Substitutions in a nanobody designed against UPF0201 protein GKC02_04435

The target was the archaeal UPF0201 protein GKC02_04435.

Target sequence: MPQVTVRVSCFPTEDPEKVKQAILNIFPGSAFEKGETGYFAKTTSLERFKEVLRDLRILDTARTRLLKGREGNRTAFALNKQVAYVGKVSFVEERLALGSIDVVIDDVELGAVIDDIAPKTVDGEIP

Starting nanobody, numbered sequentially along the chain: QVQLQESGGGLVQAGGSLRLSCAASGSSLSKYRVGWYRQAPGKEREFVAAITFDGITSYADSVKGRFTISRDNAKNTVYLQMNSLKPEDTAVYYCAVSEWFRVPPLYWGQGTQVTVSS

Structure prediction before any mutation:
């Protein structure tokens, strides 16, 4: 089962419930813990994340980002906070001044997990 | 902020073993993900192994089963035990630290040479 850990900053001027909602829009059912400068969230479900990637038709982009962040059985990537708040996914490549949603996925069979999240497409179709 | 010093490199025959150490100063490793990376001449630096602050390990496929990463928080040191060494393991080995949720390391060591002869 994949282990998903999410970290998000919550600045004093931000509404904590909106920051948490941004995560829940992509990773529903996540359990939150307060950190020093924001929140950590954990879940074992990638189902909503997979749905959003398909709805937005960004599987190739997502696959590239998941592979780029891979080190062994772990991959790490970042999502835009404002985009997540409206229920969408946008990957960020560089650290944003106002922070990002940082995601880590751990699994002993990460290759299969990546293939399930963002399968390789042929002529715009999943083989 | 964090300064890293690798040690334990050297010349070893194929099939032999080495243990690399990464000692940190200036800050505790207890909150970081610590990784080993290697770079052979003419090749890009590649991931070898990593260990999180809570002990979760990760390995590149090419070293899985032969290398073991471990940490000793009391000594602020991370180790890479390398067994069954092959000539293709020849490289400069770097210790590096990152926040547990980041891939690109923040701080790198100077590196230690490992040479495996046939």
């Amino acid at each position: 089962m994949p282990q998903v850990t999410v970290r998000v900053s919550c600045f004093p001027t931000e509404d904590p419930e909106k920051v948490k909602q941004a995560i829940l829009n992509i990773f529903p059912g996540s359990a939150f813990e307060k950190g020093e400068t924001g929140y950590f969230a954990k879940t074992t479900s990638l189902e909503r994340f997979k749905e959003v990637l398909r709805d937005l038709r960004i599987l190739d982009t997502a696959r590239t980002r998941l592979l780029k962040g891979r080190e062994g059985n772990r991959t790490a990537f970042a999502l835009n906070k404002q985009v997540a708040y409206v229920g969408k996914v946008s990957f960020v490549e560089e650290r944003l001044a106002l922070g990002s949603i940082d995601v880590v996925i751990d699994d002993v069979e990460l290759g299969a997990v990546i293939d399930d999240i963002a399968p390789k497409t042929v002529d715009g179709e999943i083989p | 902020q964090v300064q890293l010093q690798e040690s334990g490199g050297g010349l070893v025959q194929a099939g032999g073993s080495l243990r690399l150490s990464c000692a940190a100063s200036g800050s505790s490793l207890s909150k970081y993900r610590v990784g080993w990376y290697r770079q052979a001449p003419g090749k890009e630096r590649e991931f070898v192994a990593a260990i999180t602050f809570d002990g979760i390990t990760s390995y590149a496929d090419s070293v899985k089963g032969r290398f073991t990463i471990s940490r000793d928080n009391a000594k602020n040191t991370v180790y890479l035990q390398m067994n069954s060494l092959k000539p293709e393991d020849t490289a400069v080995y770097y210790c590096a630290v990152s926040e547990w949720f980041r891939v690109p390391p923040l701080y790198w060591g100077q590196g230690t040479q490992v040479t495996v002869s046939s």

All structures and binding outcomes below were predicted from modeled interfaces, not measured.

1. The first variant combined S58T and Y59R in CDR2. In the starting design, which served as the baseline, binder Ser58 hydrogen-bonded to the backbone of target Glu71 and Asn73, while Tyr59 only grazed target Gly72. Applied to this binder, the pair was predicted to be strongly detrimental to binding. The variant could not be placed reliably on the target. The extra methyl group of threonine may have crowded the target loop, but its effect could not be separated from that of the new arginine.

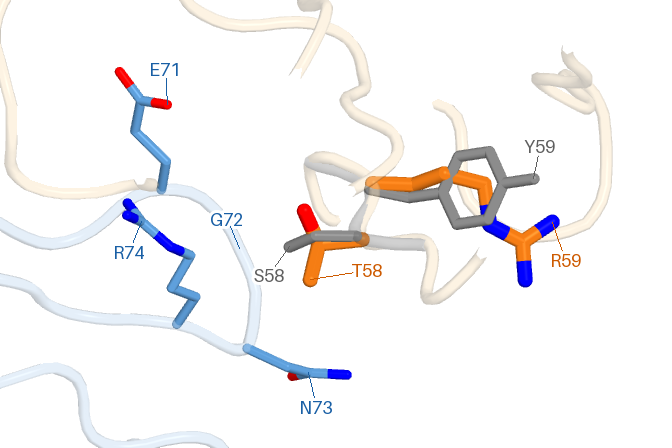
S58T and Y59R, overlaid on the baseline pose near target Glu71, Gly72, Asn73 and Arg74, with old side chains gray, new ones orange and target residues blue. Throughout, dashed lines are the polar contacts of just the one model drawn; only those that persist from model to model count as bonds in the text.

2. S58K replaced the same hydrogen-bonding serine, and E99D shortened a CDR3 glutamate that formed a salt bridge with target Arg95. Given these substitutions, the variant was expected to fall far short of the baseline in binding. No dependable pose emerged. Lysine may have been too long to sit against the loop backbone, or aspartate too short to reach Arg95.

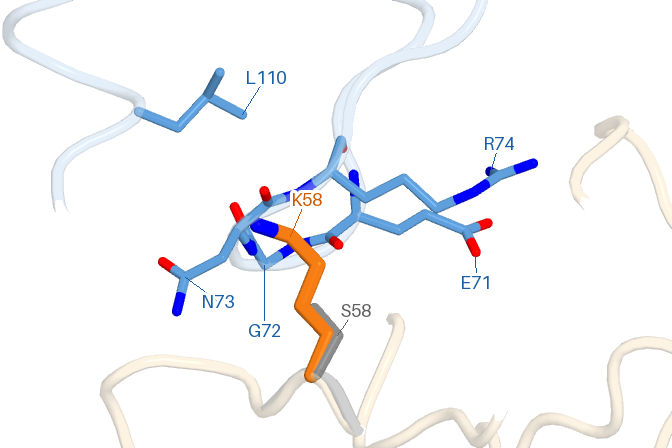
S58K, overlaid on the baseline pose near target Glu71, Gly72, Asn73 and Arg74.

3. F101N changed binder Phe101, a CDR3 residue that lay against target Arg7 and Asp102. Next to the baseline, the variant was predicted to bind much worse. Its contacts could not be assigned with confidence. A small polar amide probably could not replace the broad face of a ring, which is well suited to lying along an arginine side chain.

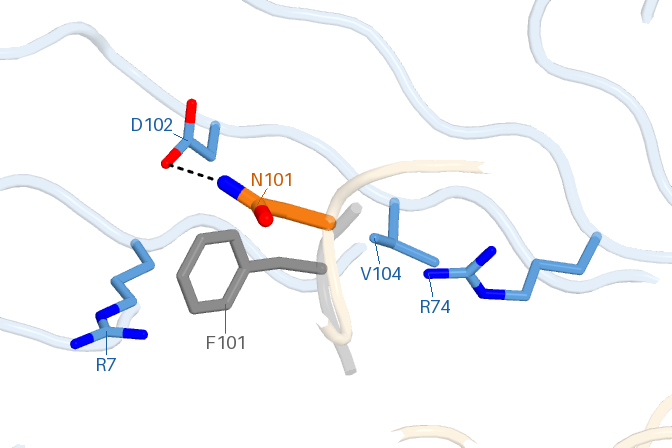
F101N with target Arg7, Arg74, Asp102 and Val104.

4. R102K altered binder Arg102 in CDR3, which formed a salt bridge with target Asp102, rested on target Arg95 and sat near the like charges of that residue and target Arg7. The substitution was predicted to be highly detrimental to binding. The binding mode was uncertain. Since lysine kept the positive charge, the reach or flat shape of the guanidinium group may have mattered more than charge alone.

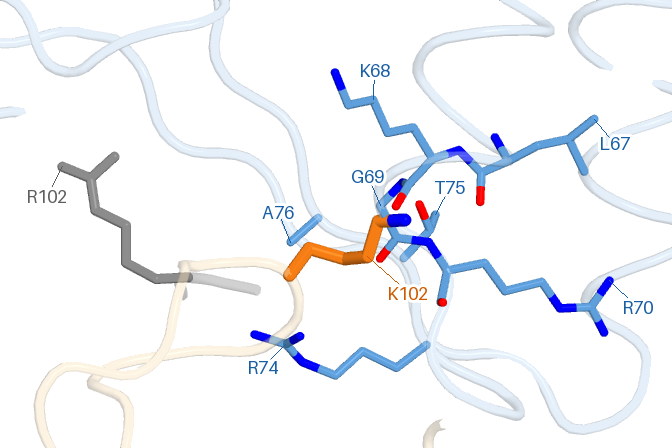
R102K, overlaid on the baseline pose, with target residues including Lys68, Gly69, Arg70, Arg74 and Ala76.

5. V103G removed the side chain of binder Val103, which packed against target Glu71 from CDR3. With this substitution, binding was expected to fall well below the baseline. Modeling gave no trustworthy complex. Glycine probably cost both packing surface and the backbone restraint that a branched residue gives a loop.

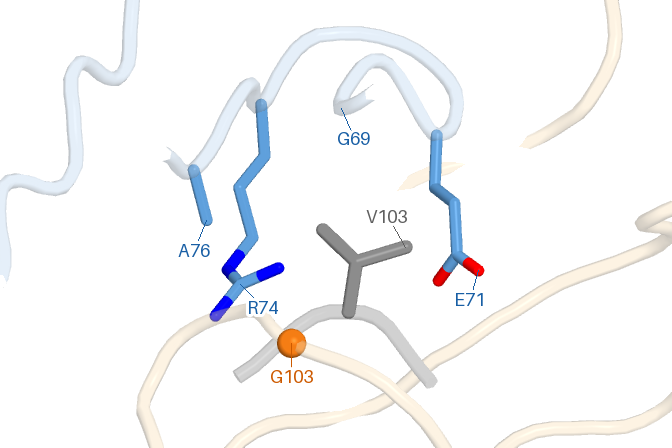
V103G, overlaid on the baseline pose near target Gly69, Glu71, Arg74 and Ala76.

6. R33Q and R102A were made together. Binder Arg33, in CDR1, packed and formed a salt bridge with target Glu71 while lying near the positive charge of target Arg74; binder Arg102 paired with target Asp102 and leaned on target Arg95. Compared with the baseline, the variant was predicted to bind far worse. It had no convincing position on the target. Neither glutamine nor alanine can form a salt bridge, and both offer less surface than arginine, so either change could have been responsible.

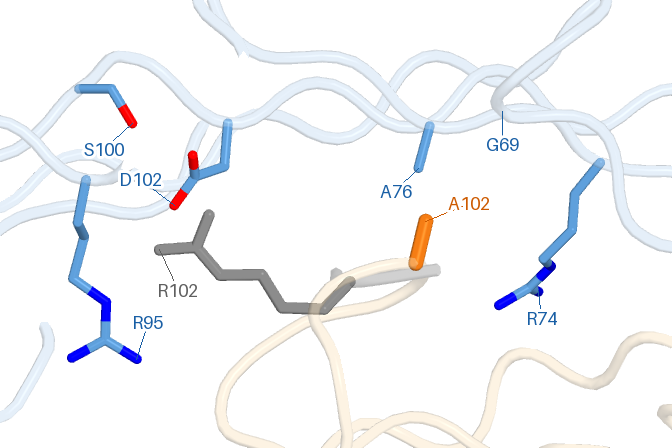
R102A with target residues including Arg74, Ala76, Arg95 and Asp102.

7. W100D replaced binder Trp100 in CDR3, whose side chain covered Thr5, Arg7, Phe40 and Val104 on the target's strands and whose backbone hydrogen-bonded to target Arg74. In this binder, the substitution was predicted to be severely detrimental to binding. No reliable interface was obtained. Aspartate likely left this partly nonpolar patch uncovered, a loss that any attraction to the nearby target arginines did not appear to offset.

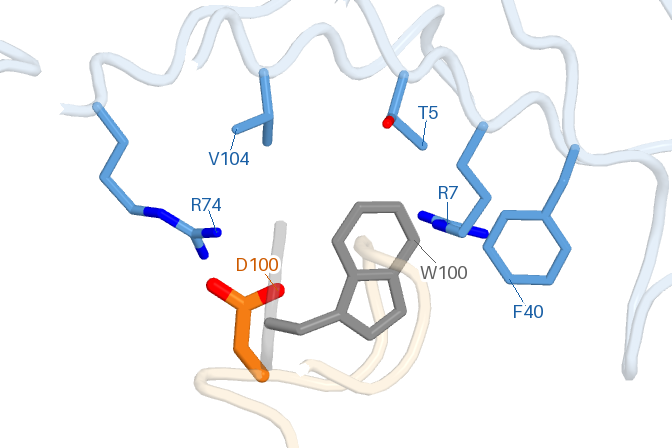
W100D with target Thr5, Arg7, Phe40, Arg74 and Val104.

8. P104K changed binder Pro104, a CDR3 residue with no consistent target contact. Given this substitution, the variant was expected to surpass the baseline in binding. Lys104 made no consistent contact either, so direct interactions did not explain the gain; removing the proline may have let the loop settle differently. P104K was carried forward into the new baseline.

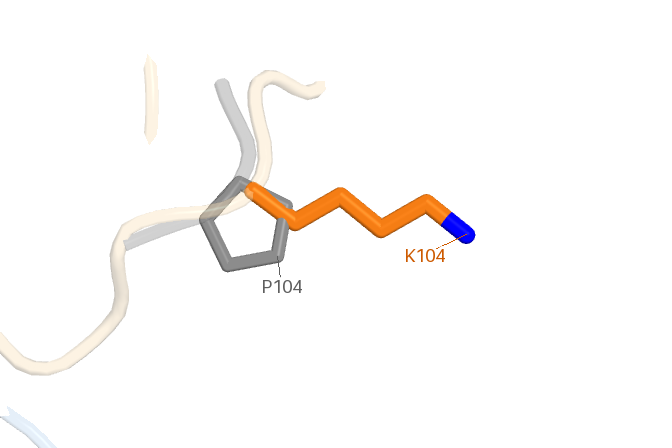
P104K, with no target residue near enough to be drawn.

9. F101L exchanged the binder ring that rested on target Arg7 and Asp102 for a branched aliphatic group. Next to the new baseline, the variant was predicted to bind much more weakly. Its placement was unresolved. Taken with F101N, this suggested that hydrophobicity alone was insufficient and that the site favored a flat aromatic surface.

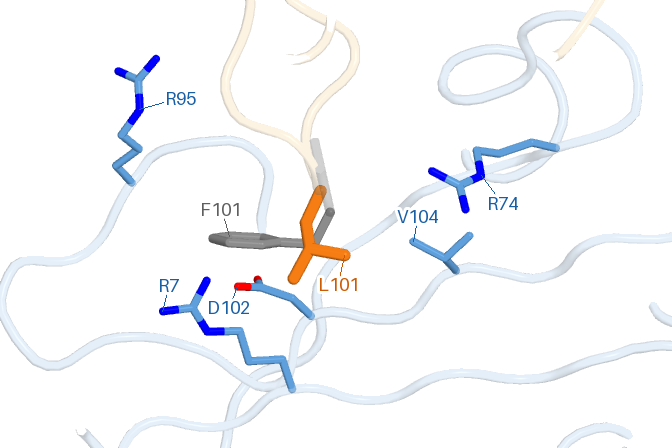
F101L with target Arg7, Arg74, Arg95, Asp102 and Val104.

10. S58N was paired with R102G. In this baseline, binder Ser58 hydrogen-bonded to the backbone of target Glu71, and binder Arg102 formed a salt bridge with target Asp102. Together, the substitutions were predicted to be very detrimental to binding. New contacts could not be established. Asparagine may have fitted poorly in the serine's place, or glycine may have removed useful surface and loosened CDR3.

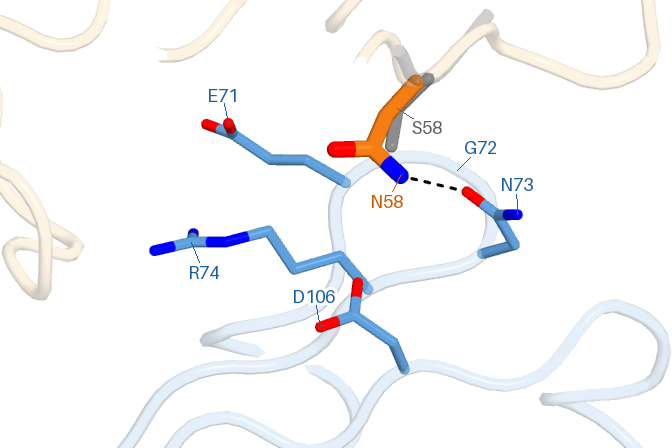
S58N with target residues including Glu71, Gly72, Asn73 and Arg74.

11. R33K altered binder Arg33, which lay against target Glu71 and Arg74, forming a salt bridge with the former and sharing the charge of the latter. Given this substitution, the variant was expected to roughly equal the baseline in binding. Lys33 kept the salt bridge and remained near Arg74 but lost the packing, while binder Ser58 came to rest against Arg74. A positive charge able to reach Glu71 therefore seemed sufficient here. The baseline retained Arg33.

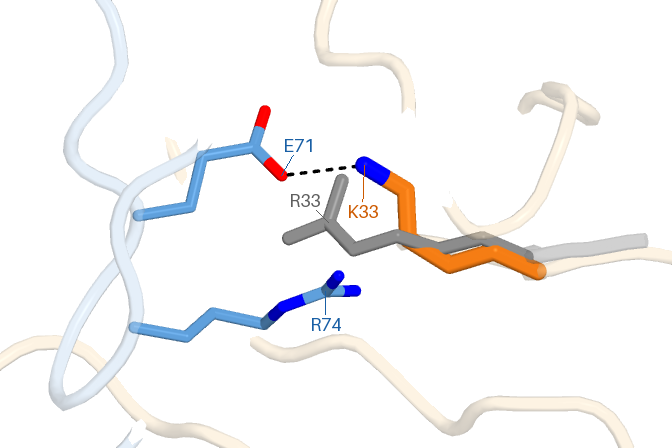
R33K with target Glu71 and Arg74.

12. F101L and V103G were combined. Binder Phe101 contacted target Arg7 and Asp102, and binder Val103 now nestled against target Gly69, Glu71 and Ala76. Relative to the baseline, the variant was predicted to bind far worse. No credible pose was found. Each substitution had been unfavorable alone, and the combination probably gave up both aromatic and aliphatic packing.

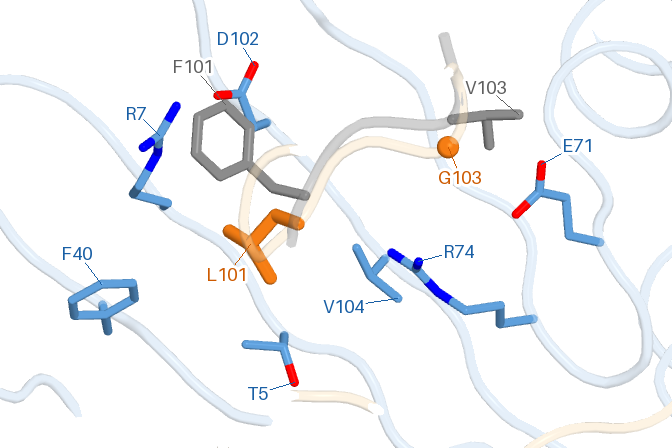
F101L and V103G with target residues including Arg7, Glu71, Arg74 and Asp102.

13. E99R reversed the charge of binder Glu99, which no longer held a persistent target contact in this baseline. Applied to this binder, the substitution was predicted to be approximately neutral for binding. Arg99 only brushed target Arg74, and binder Trp100 lost its contact with target Phe40. Position 99 apparently contributed little in this setting. The substitution was not carried forward.

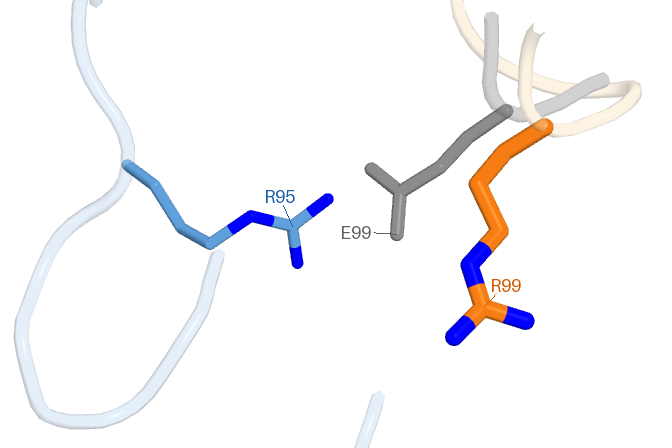
E99R with target Arg95.

14. F101Y and L106E were introduced together in CDR3. Binder Phe101 lay against target Arg7 and Asp102, whereas Leu106 had no lasting contact with the target. Given both substitutions, the variant was expected to surpass the baseline in binding by a wide margin. Tyr101 preserved the ring's contacts, and Glu106 formed a salt bridge with target Arg95. Binder Val103 gained packing with target Glu94 and lost it with Gly69, while binder Arg102 lost its salt bridge to target Asp102. The new charge pair, added without sacrificing the ring, was a plausible cause, although neither substitution was tested alone. Both entered the baseline.

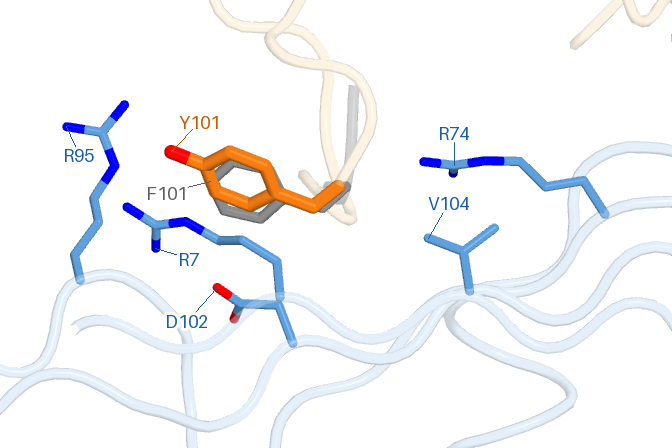
F101Y with target Arg7, Arg74, Arg95, Asp102 and Val104.

15. Y101G removed the binder side chain that sat on target Arg7 and Asp102. Next to the baseline, the variant was predicted to bind much worse. Its orientation on the target was uncertain. As with asparagine and leucine, loss of the aromatic ring was the likely reason, and Tyr101 was kept.

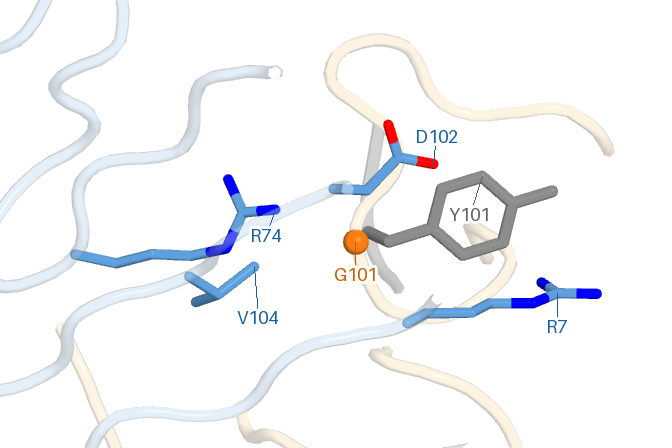
Y101G with target Arg7, Arg74, Asp102 and Val104.

The best design overall was variant 14, carrying F101Y, P104K and L106E. It was predicted to bind far better than the starting nanobody, and its interface was modeled with moderate confidence.

Final sequence: QVQLQESGGGLVQAGGSLRLSCAASGSSLSKYRVGWYRQAPGKEREFVAAITFDGITSYADSVKGRFTISRDNAKNTVYLQMNSLKPEDTAVYYCAVSEWYRVKPEYWGQGTQVTVSS

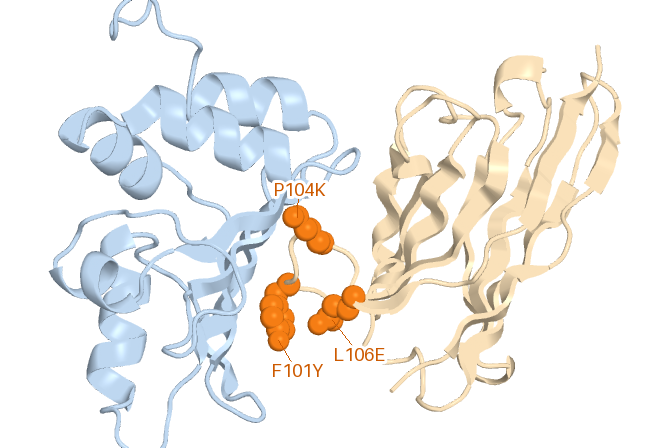
The final complex, with the target pale blue, the binder pale orange and the side chains introduced by F101Y, P104K and L106E as orange spheres.

The predictions favored a binder that laid aromatic CDR3 residues across the target's strands: tryptophan at 100 over target Thr5, Arg7 and Val104, and tyrosine or phenylalanine at 101 against target Arg7 and Asp102. They also favored binder Arg102 and Val103, which both ended up against target Glu94, with the valine also reaching target Ala76 and Phe77. Lysine was preferred to proline at binder position 104. Glutamate at 106, opposite target Arg95, was favorable in combination with Tyr101.

Around target Glu71, the models favored arginine or lysine at binder position 33, supported by the unvaried framework residues Tyr37 and Phe47. Serine appeared the safest choice at 58, though it was never changed alone. The changes to avoid, according to these predictions, were non-aromatic residues at binder positions 100 and 101, replacement of Arg102 even by lysine, and glycine at 103.